# Mutating a minibinder against an Aphanomyces astaci protein

The starting design is a 70-residue minibinder whose three helices lie against a largely helical surface of its target, a glycolipid transfer protein domain-containing protein from Aphanomyces astaci. The binder's first and third helices supply most of the contacts, many of them hydrophobic.

Target sequence: MCDGQLQRRCVLRLLWFLEFVETMLGVLMDPSYGDDIGSGISKAYESTLGTRHPWLIRKGVMTALSSCPLKSAVLATMTQSSPSEDIMTALADIQRHLHGILATTRSILAEHDLLDIK

Starting design: SKVEAFKKFLKVYEEAREKLFGSSSGDPKKALKEFKEKLVKIVKKSGSSDDSFLLNLIVSMADKDFDFDD

Structure prediction before any mutation:
Amino acid sequence: MCDGQLQRRCVLRLLWFLEFVETMLGVLMDPSYGDDIGSGISKAYESTLGTRHPWLIRKGVMTALSSCPLKSAVLATMTQSSPSEDIMTALADIQRHLHGILATTRSILAEHDLLDIK
Amino acid sequence: SKVEAFKKFLKVYEEAREKLFGSSSGDPKKALKEFKEKLVKIVKKSGSSDDSFLLNLIVSMADKDFDFDD
């Protein structure tokens, strides 16, 4: 027998996870953060997954983010196997796709009346 | 490349979503576990894990967010 509450919890965990990924990619593409993206990714975590994680997990994540490399280093590792690749165009395409996936997932949850649960 | 790893990640996410909402799945926790395992494989196949802070962070977040044991 499938527990509808368990199914709902699993779908919400997928949604919350992807919300973090989308927000984090936005930080990488946002020039207002400059080369120090650690604070931006910390905000992305806190506004998404961090609202749902217990404090011990949050503390561990925030400690890991204090070692976040500079944006230029992160982007360089993303292109090292394709040195002529336009990374900013590739990131924008990925984020656009992510946004569509999130919209579809939220629409399905709204259809099943599952969005307003914490 | 790591860009290609992200594109594979998106495909694997859509498959997991389909299993969770589809008529063929009866075990949602298994579907979520399989998604996490596929993510780990994608990151390992993308090359050196020491140079992949972003992808390792993503895997770590999935591990922390999806491991809600009953």

All structures and binding effects here are computed rather than measured, so they may be mistaken. Each trial mutates the running best, initially the starting design, and only an improvement is carried forward.

## Trial 1: E14H+L32F+F35G

Binder Glu14 touches target Ile101, while binder Leu32 and Phe35 together cover target Cys10, Leu14 and Phe17. What comes of E14H+L32F+F35G?

The variant is a far poorer predicted binder, with no reliable placement on the target. Glycine probably leaves a cavity and weakens the helix, though the other mutations may contribute.

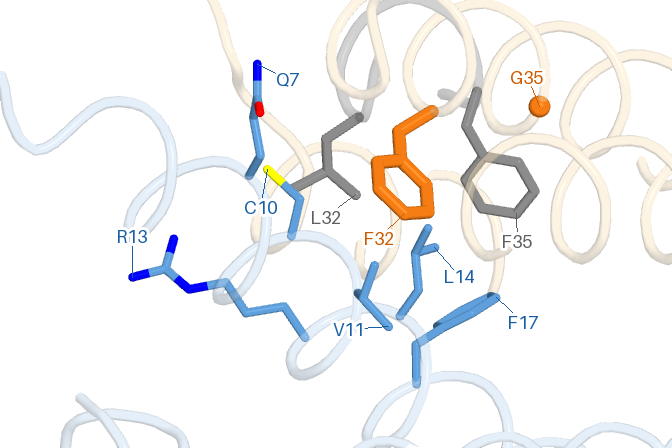
L32F+F35G near target Cys10, Leu14 and Phe17, with old side chains gray, new ones orange and target residues blue. Here and below, any dashes link polar atoms that lie close in one sampled model; the description keeps to bonds found in a majority of the models.

## Trial 2: F6K+F9Y+L54I

Binder Phe6 contacts target Leu25, Met78 and Ile94; binder Phe9, target Phe17, Leu18 and Val21; and binder Leu54, target Met24, Leu28 and Val74. How does F6K+F9Y+L54I fare?

Predicted affinity is far lower, and no convincing complex forms. Burying lysine's charge among hydrophobic residues is a plausible cause, but it is not tested alone.

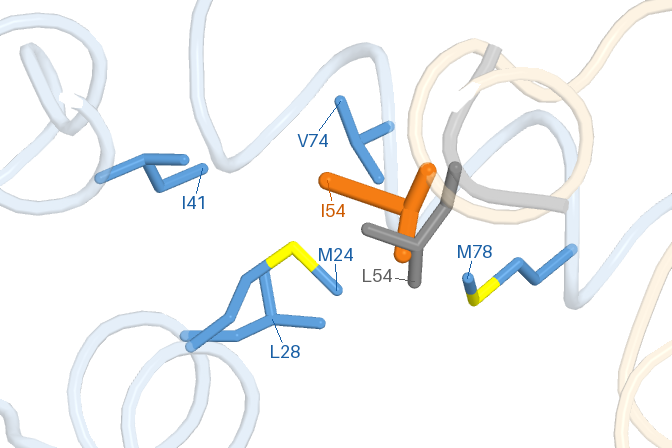
L54I beside target Met24, Leu28 and Val74.

## Trial 3: A62K

Binder Ala62 rests against target Phe17. What does A62K do?

It is predicted to be very harmful, leaving the binder's position uncertain. A long, charged side chain probably cannot fit where a methyl group meets the aromatic ring.

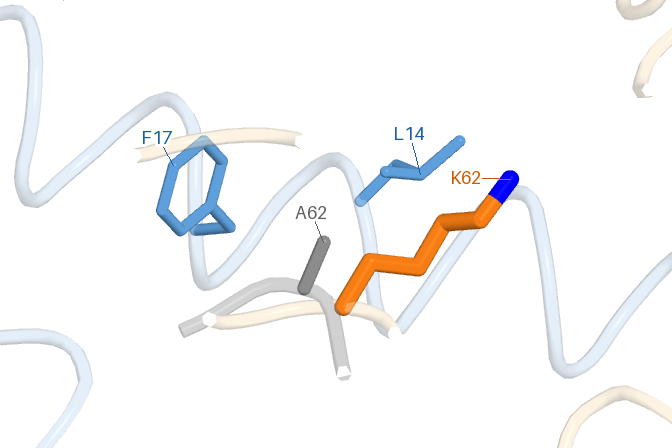
A62K beside target Leu14 and Phe17.

## Trial 4: F9N+L57H+D65G

Binder Phe9 meets target Phe17, Leu18 and Val21, and binder Leu57 meets target Phe20 and Leu65. Binder Asp65 hydrogen-bonds to target Arg13 and His53. What follows from F9N+L57H+D65G?

This is a much poorer predicted binder, without a dependable pose. Two hydrophobic contacts turn polar and a helix gains a flexible glycine, any of which could be responsible.

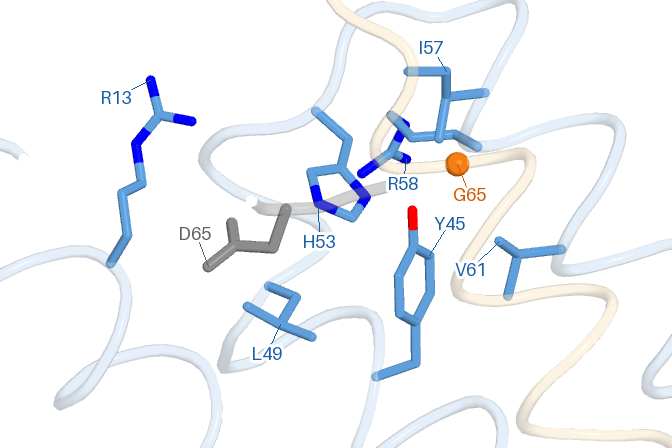
D65G, laid onto the earlier design's pose, near target Arg13, Leu49 and His53.

## Trial 5: F21L

Binder Phe21 lies against target Val11, Ile108 and Leu109. How does F21L compare?

Predicted affinity is higher, and F21L enters the running best. Leucine keeps target Val11 and Ile108 but gives up Leu109. A smaller hydrophobic group may fit more comfortably, although the contacts alone do not explain the gain.

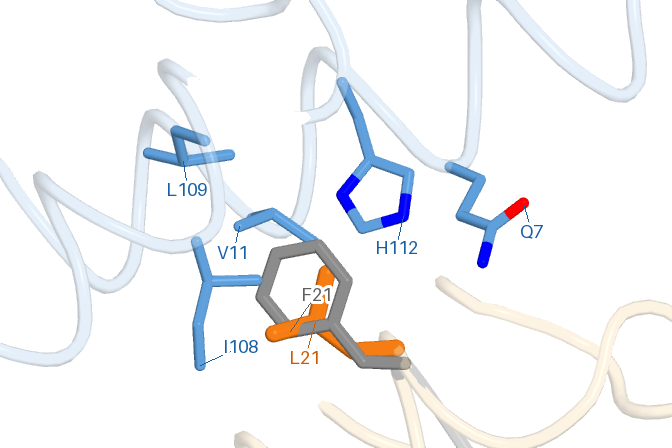
F21L near target Val11, Ile108 and Leu109.

## Trial 6: K2E

Binder Lys2 touches target Thr77 and Met78. What happens when K2E reverses its charge?

The mutation is predicted to be harmless but brings no gain, so it is not kept. Glu2 hydrogen-bonds to the backbone of target Met78 and, through its own backbone, to target Ser81. Contacts lost at the binder's other end may offset these bonds.

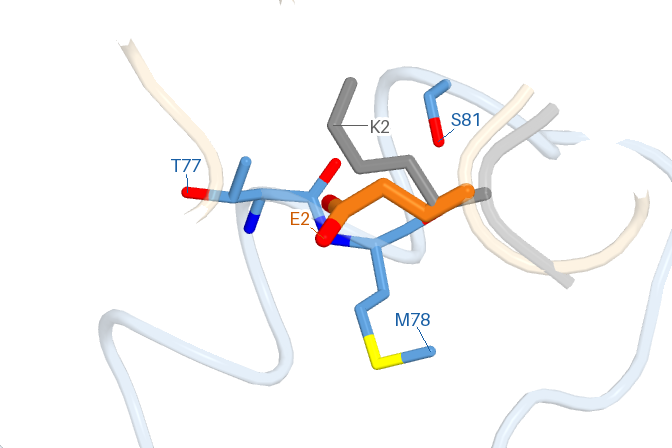
K2E beside target Thr77, Met78 and Ser81.

## Trial 7: K29E

Binder Lys29 leans on target Leu6. What is the effect of K29E?

Predicted affinity is lower. Glutamate still reaches target Leu6, and small gains and losses elsewhere offer no clear explanation.

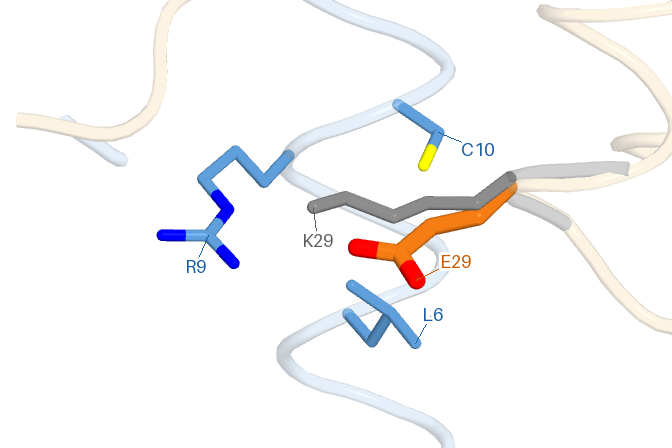
K29E near target Leu6, Arg9 and Cys10.

## Trial 8: K7R+D65H+F68Y

Binder Lys7 has no lasting target contact. Binder Asp65 meets target Arg13 and Leu49, and binder Phe68 meets target Leu6, Arg9, Cys10 and Arg13. How does K7R+D65H+F68Y turn out?

It is a better predicted binder and becomes the running best. Arg7 forms a salt bridge with target Asp93. His65 adds packing against target Trp16 and hydrogen bonds to target His53 and the Arg13 backbone. Tyr68 moves to target His53, Pro54 and Ile57, hydrogen-bonding to the Arg52 backbone. Combining packing with polar bonds probably helps, but no single mutation can take the credit.

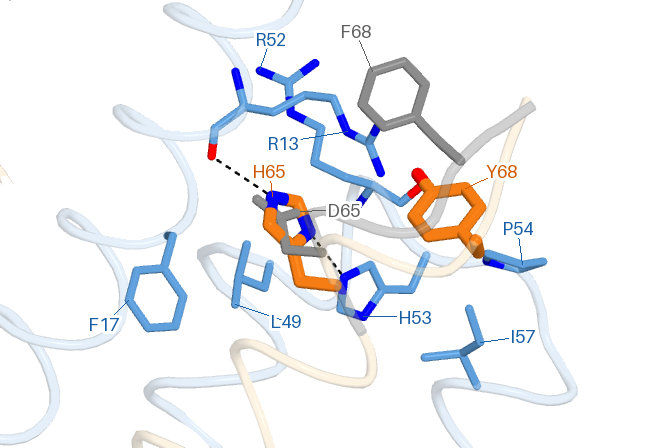
D65H+F68Y among target Arg13, Arg52, His53 and Pro54.

## Trial 9: S24A+S52D+F66Q

Binder Ser24 grazes target Gln7, and binder Ser52 grazes target Thr77 and Met78. Binder Phe66 sits against target Arg13, Leu14 and Phe17. What does S24A+S52D+F66Q bring?

Predicted affinity is much lower. Neither loop position holds a contact, and Gln66 only brushes target Leu14. Since the serines touched so little, losing the aromatic ring is the likeliest cause.

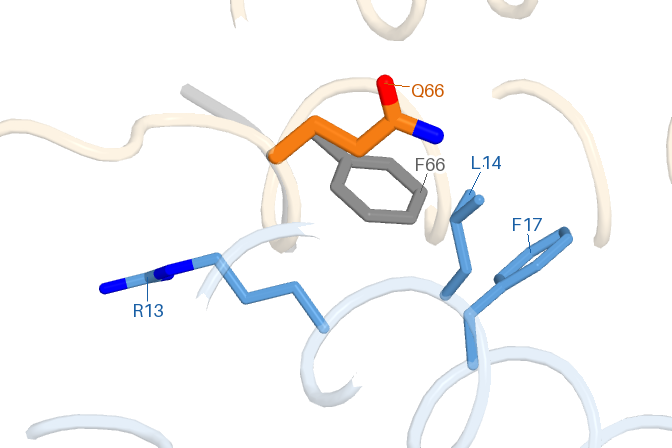
F66Q beside target Arg13, Leu14 and Phe17.

## Trial 10: V3L+R17L+I58Y

Binder Val3 touches target Glu85 and Ala90, binder Arg17 hydrogen-bonds to target Ile101 and Thr105, and binder Ile58 meets target Phe17, Val21 and Met24. Where does V3L+R17L+I58Y lead?

Predicted affinity is about the same, so the running best stands. Leu3 gains target Met78, Ile87 and Leu91, Leu17 trades the hydrogen bonds for contact with target Leu14, and Tyr58 loses target Met24. These changes may cancel.

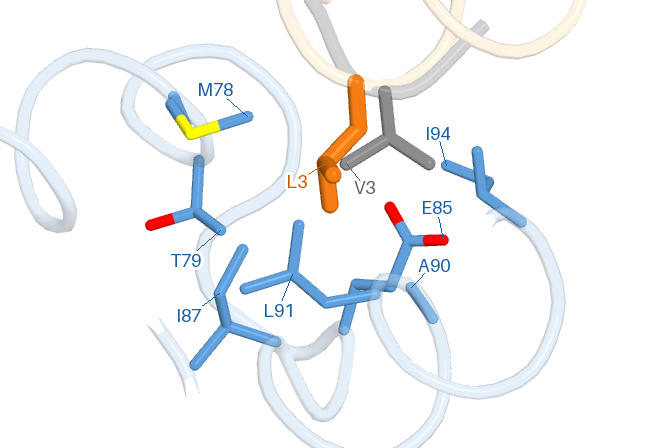
V3L among target Met78, Glu85, Ile87 and Ala90.

## Trial 11: E14Y+P28M+K29V

Binder Glu14 contacts target Ile101; binder Pro28, target Leu6, Gln7 and Cys10; and binder Lys29, target Leu6. How does E14Y+P28M+K29V perform?

The combination is predicted to be harmful. Tyr14 and Val29 make no stable contact, and Met28 loses target Cys10. The added hydrophobic groups apparently find nothing new to cover.

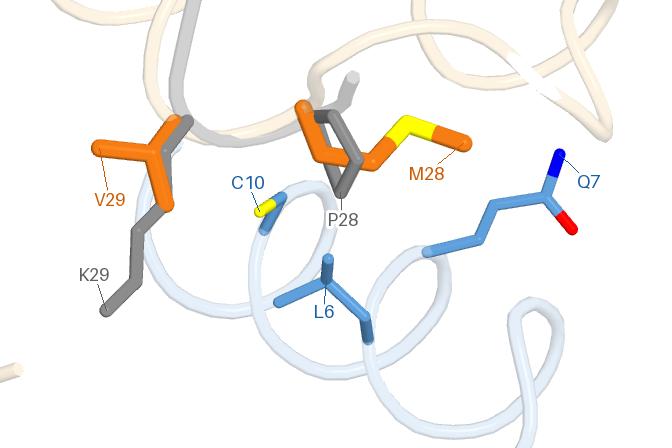
P28M+K29V near target Leu6, Gln7 and Cys10.

## Trial 12: L39K+S52N+L57E

Binder Leu39 brushes target Phe17, and binder Ser52 brushes target Thr77 and Met78. Binder Leu57 lies on target Phe20, Met24 and Leu65. What results from L39K+S52N+L57E?

The result is a far poorer predicted binder with no trustworthy pose. Charges replacing the two leucines probably disrupt hydrophobic packing, at the interface or within the binder.

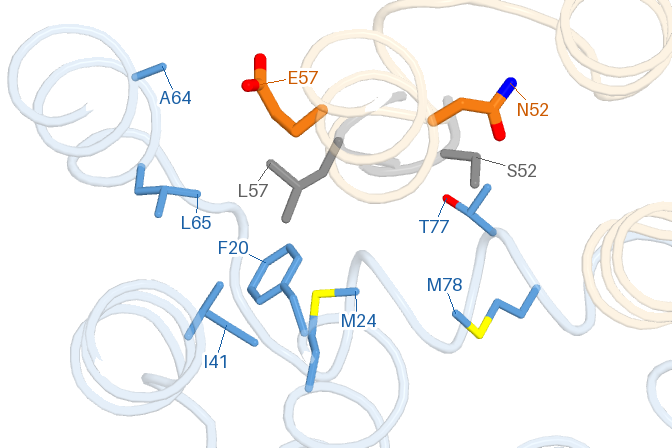
L57E+S52N near target Phe20, Met24, Leu65 and Thr77.

## Trial 13: F9L+G22A+K29Y

Binder Phe9 covers target Phe17, Leu18 and Val21, binder Gly22 has no regular partner, and binder Lys29 touches target Leu6. What does F9L+G22A+K29Y do?

The set is predicted to be harmless, with no gain to carry forward. Leu9 only skims target Leu18, while Tyr29 reaches target Leu6 and Cys10. This and new contacts at the binder's N-terminus may compensate for the lost ring.

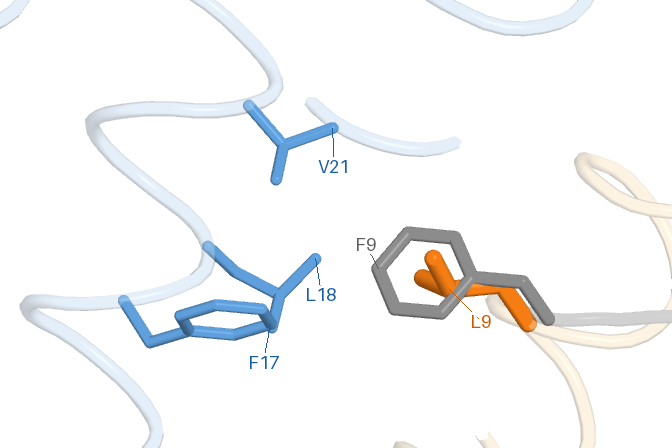
F9L beside target Phe17, Leu18 and Val21.

## Trial 14: S24G

Binder Ser24, in a loop, lightly touches target Gln7. How does S24G fare?

Predicted affinity is essentially unchanged, and serine stays. Glycine loses the marginal contact, which probably contributes little.

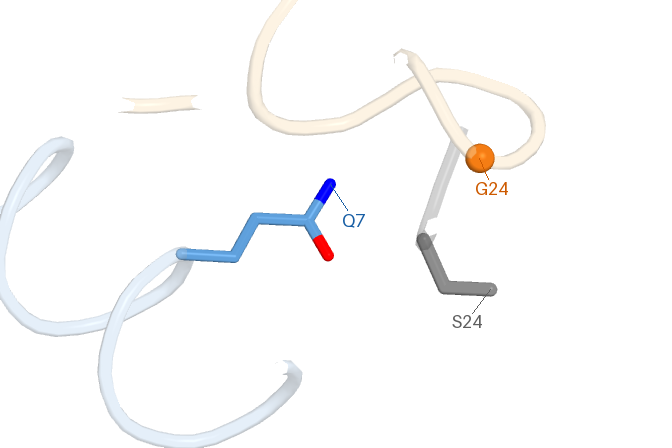
S24G near target Gln7.

## Trial 15: F6L+F9Y+H65N

Binder Phe6 meets target Val21, Leu25 and Ile94; binder Phe9, target Phe17, Leu18 and Val21; and binder His65, target Arg13, Trp16, Leu49 and His53. What comes of F6L+F9Y+H65N?

The variant is a poorer predicted binder. Leu6 touches target Met78 and Ile94, while Tyr9 holds no contact. Asn65 still hydrogen-bonds to target Arg13 and His53 but loses Trp16. Reduced packing is a likely cause, though each mutation's share is unknown.

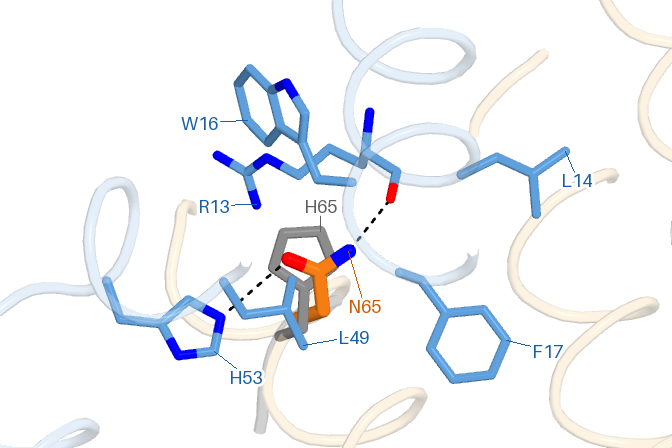
H65N among target Arg13, Trp16, Leu49 and His53.

## Trial 16: F66M

Binder Phe66 presses against target Arg13, Leu14 and Phe17. What happens with F66M?

Predicted affinity is lower. Methionine keeps the same partners and adds a backbone hydrogen bond to target Arg13, so lost contacts are not the explanation. A rigid, flat ring may fill this space better than a flexible chain.

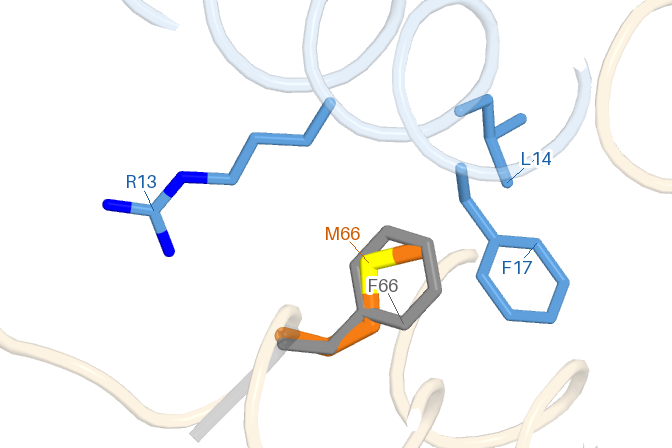
F66M beside target Arg13, Leu14 and Phe17.

## Trial 17: K2E+L20I+D70N

Binder Lys2 touches target Met78. Binder Leu20 meets target Cys10, Val11 and Leu14, with a backbone hydrogen bond to Gln7, while binder Asp70 has no persistent contact. How does K2E+L20I+D70N compare?

The combination is predicted to be helpful and joins the running best. Glu2's backbone bonds to target Ser81, Ile20 adds packing against target Gln7, and Asn70 remains free. K2E alone is neutral in trial 6, which hints at Ile20's fit, although D70N or a joint effect could matter.

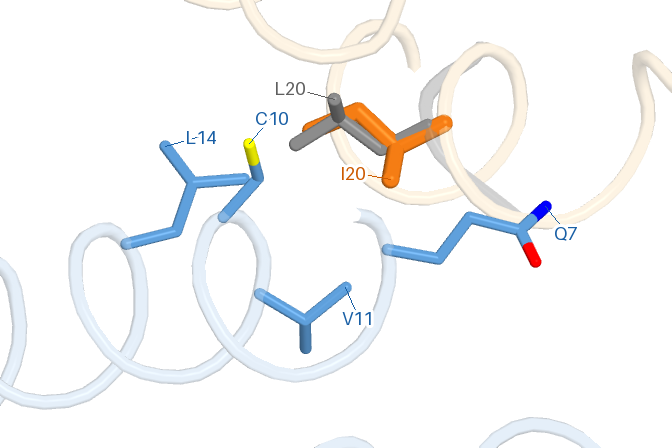
L20I among target Gln7, Cys10, Val11 and Leu14.

## Trial 18: L54I

Binder Leu54 rests on target Met24 and Val74. What does L54I do alone?

It is predicted to be harmless, and the running best keeps leucine. Isoleucine retains both partners and adds target Met78. Either shape seems to fit, suggesting that the loss in trial 2 stems from F6K, F9Y or both.

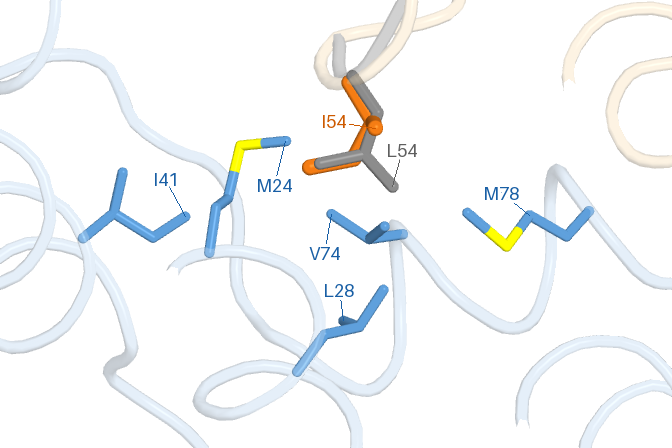
L54I near target Met24, Val74 and Met78.

## Trial 19: F35I+S52Y+I58Y

Binder Phe35 covers target Leu14 and Phe17, binder Ser52 grazes target Thr77, and binder Ile58 meets target Val21 and Met24. What follows from F35I+S52Y+I58Y?

Predicted affinity is far lower, and the binder shifts on the target. Ile35 loses contact, Tyr52 only skims the surface, and Tyr58 moves onto target Leu14 and Phe17. Because I58Y is tolerated within trial 10's combination, losing binder Phe35 is the stronger suspect.

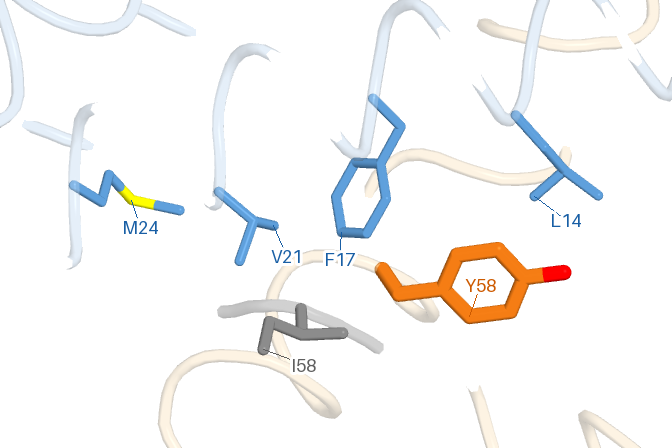
I58Y among target Leu14, Phe17, Val21 and Met24.

## What this target wants from a binder

The overall best design comes from trial 17 and carries K2E+K7R+L20I+F21L+D65H+F68Y+D70N. It is a far better predicted binder than the starting design, and its interface is modelled with confidence.

Final design: SEVEAFRKFLKVYEEAREKILGSSSGDPKKALKEFKEKLVKIVKKSGSSDDSFLLNLIVSMADKHFDYDN

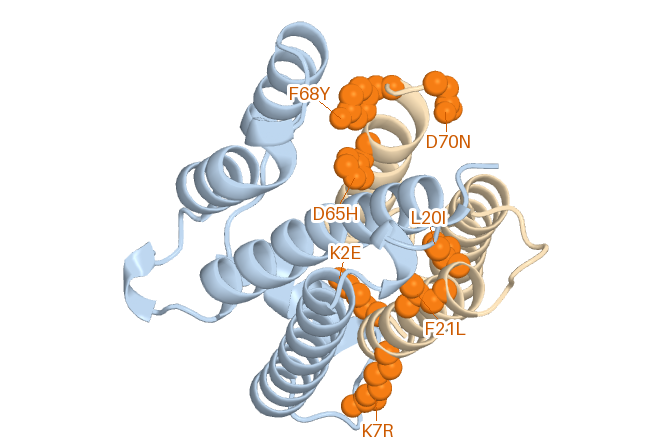
The final complex, with the target pale blue, the binder pale orange and side chains that differ from the start as orange spheres.

The predictions favor a hydrophobic center around target Leu14 and Phe17, with phenylalanine at binder position 66, probably also at 35, and a small residue at 62. Binder Phe6, Phe9, Leu54, Leu57 and Ile58 extend this surface, as do the untested Leu10, Tyr13 and Met61. Near target Val11, the favored design has aliphatic side chains at binder positions 20 and 21.

Toward the edges, the predictions favor residues that both pack and make polar bonds, though the evidence comes from one joint change. Binder His65 and Tyr68 flank target His53, and binder Arg7 lies on target Ile94, pairing with target Glu85 in the final model.

The changes to avoid are lysine at binder position 62, glutamate at 29 and loss of the ring at 66. Combined mutations also argue against replacing binder Phe35 or putting polar or charged groups at positions 6, 9 and 57.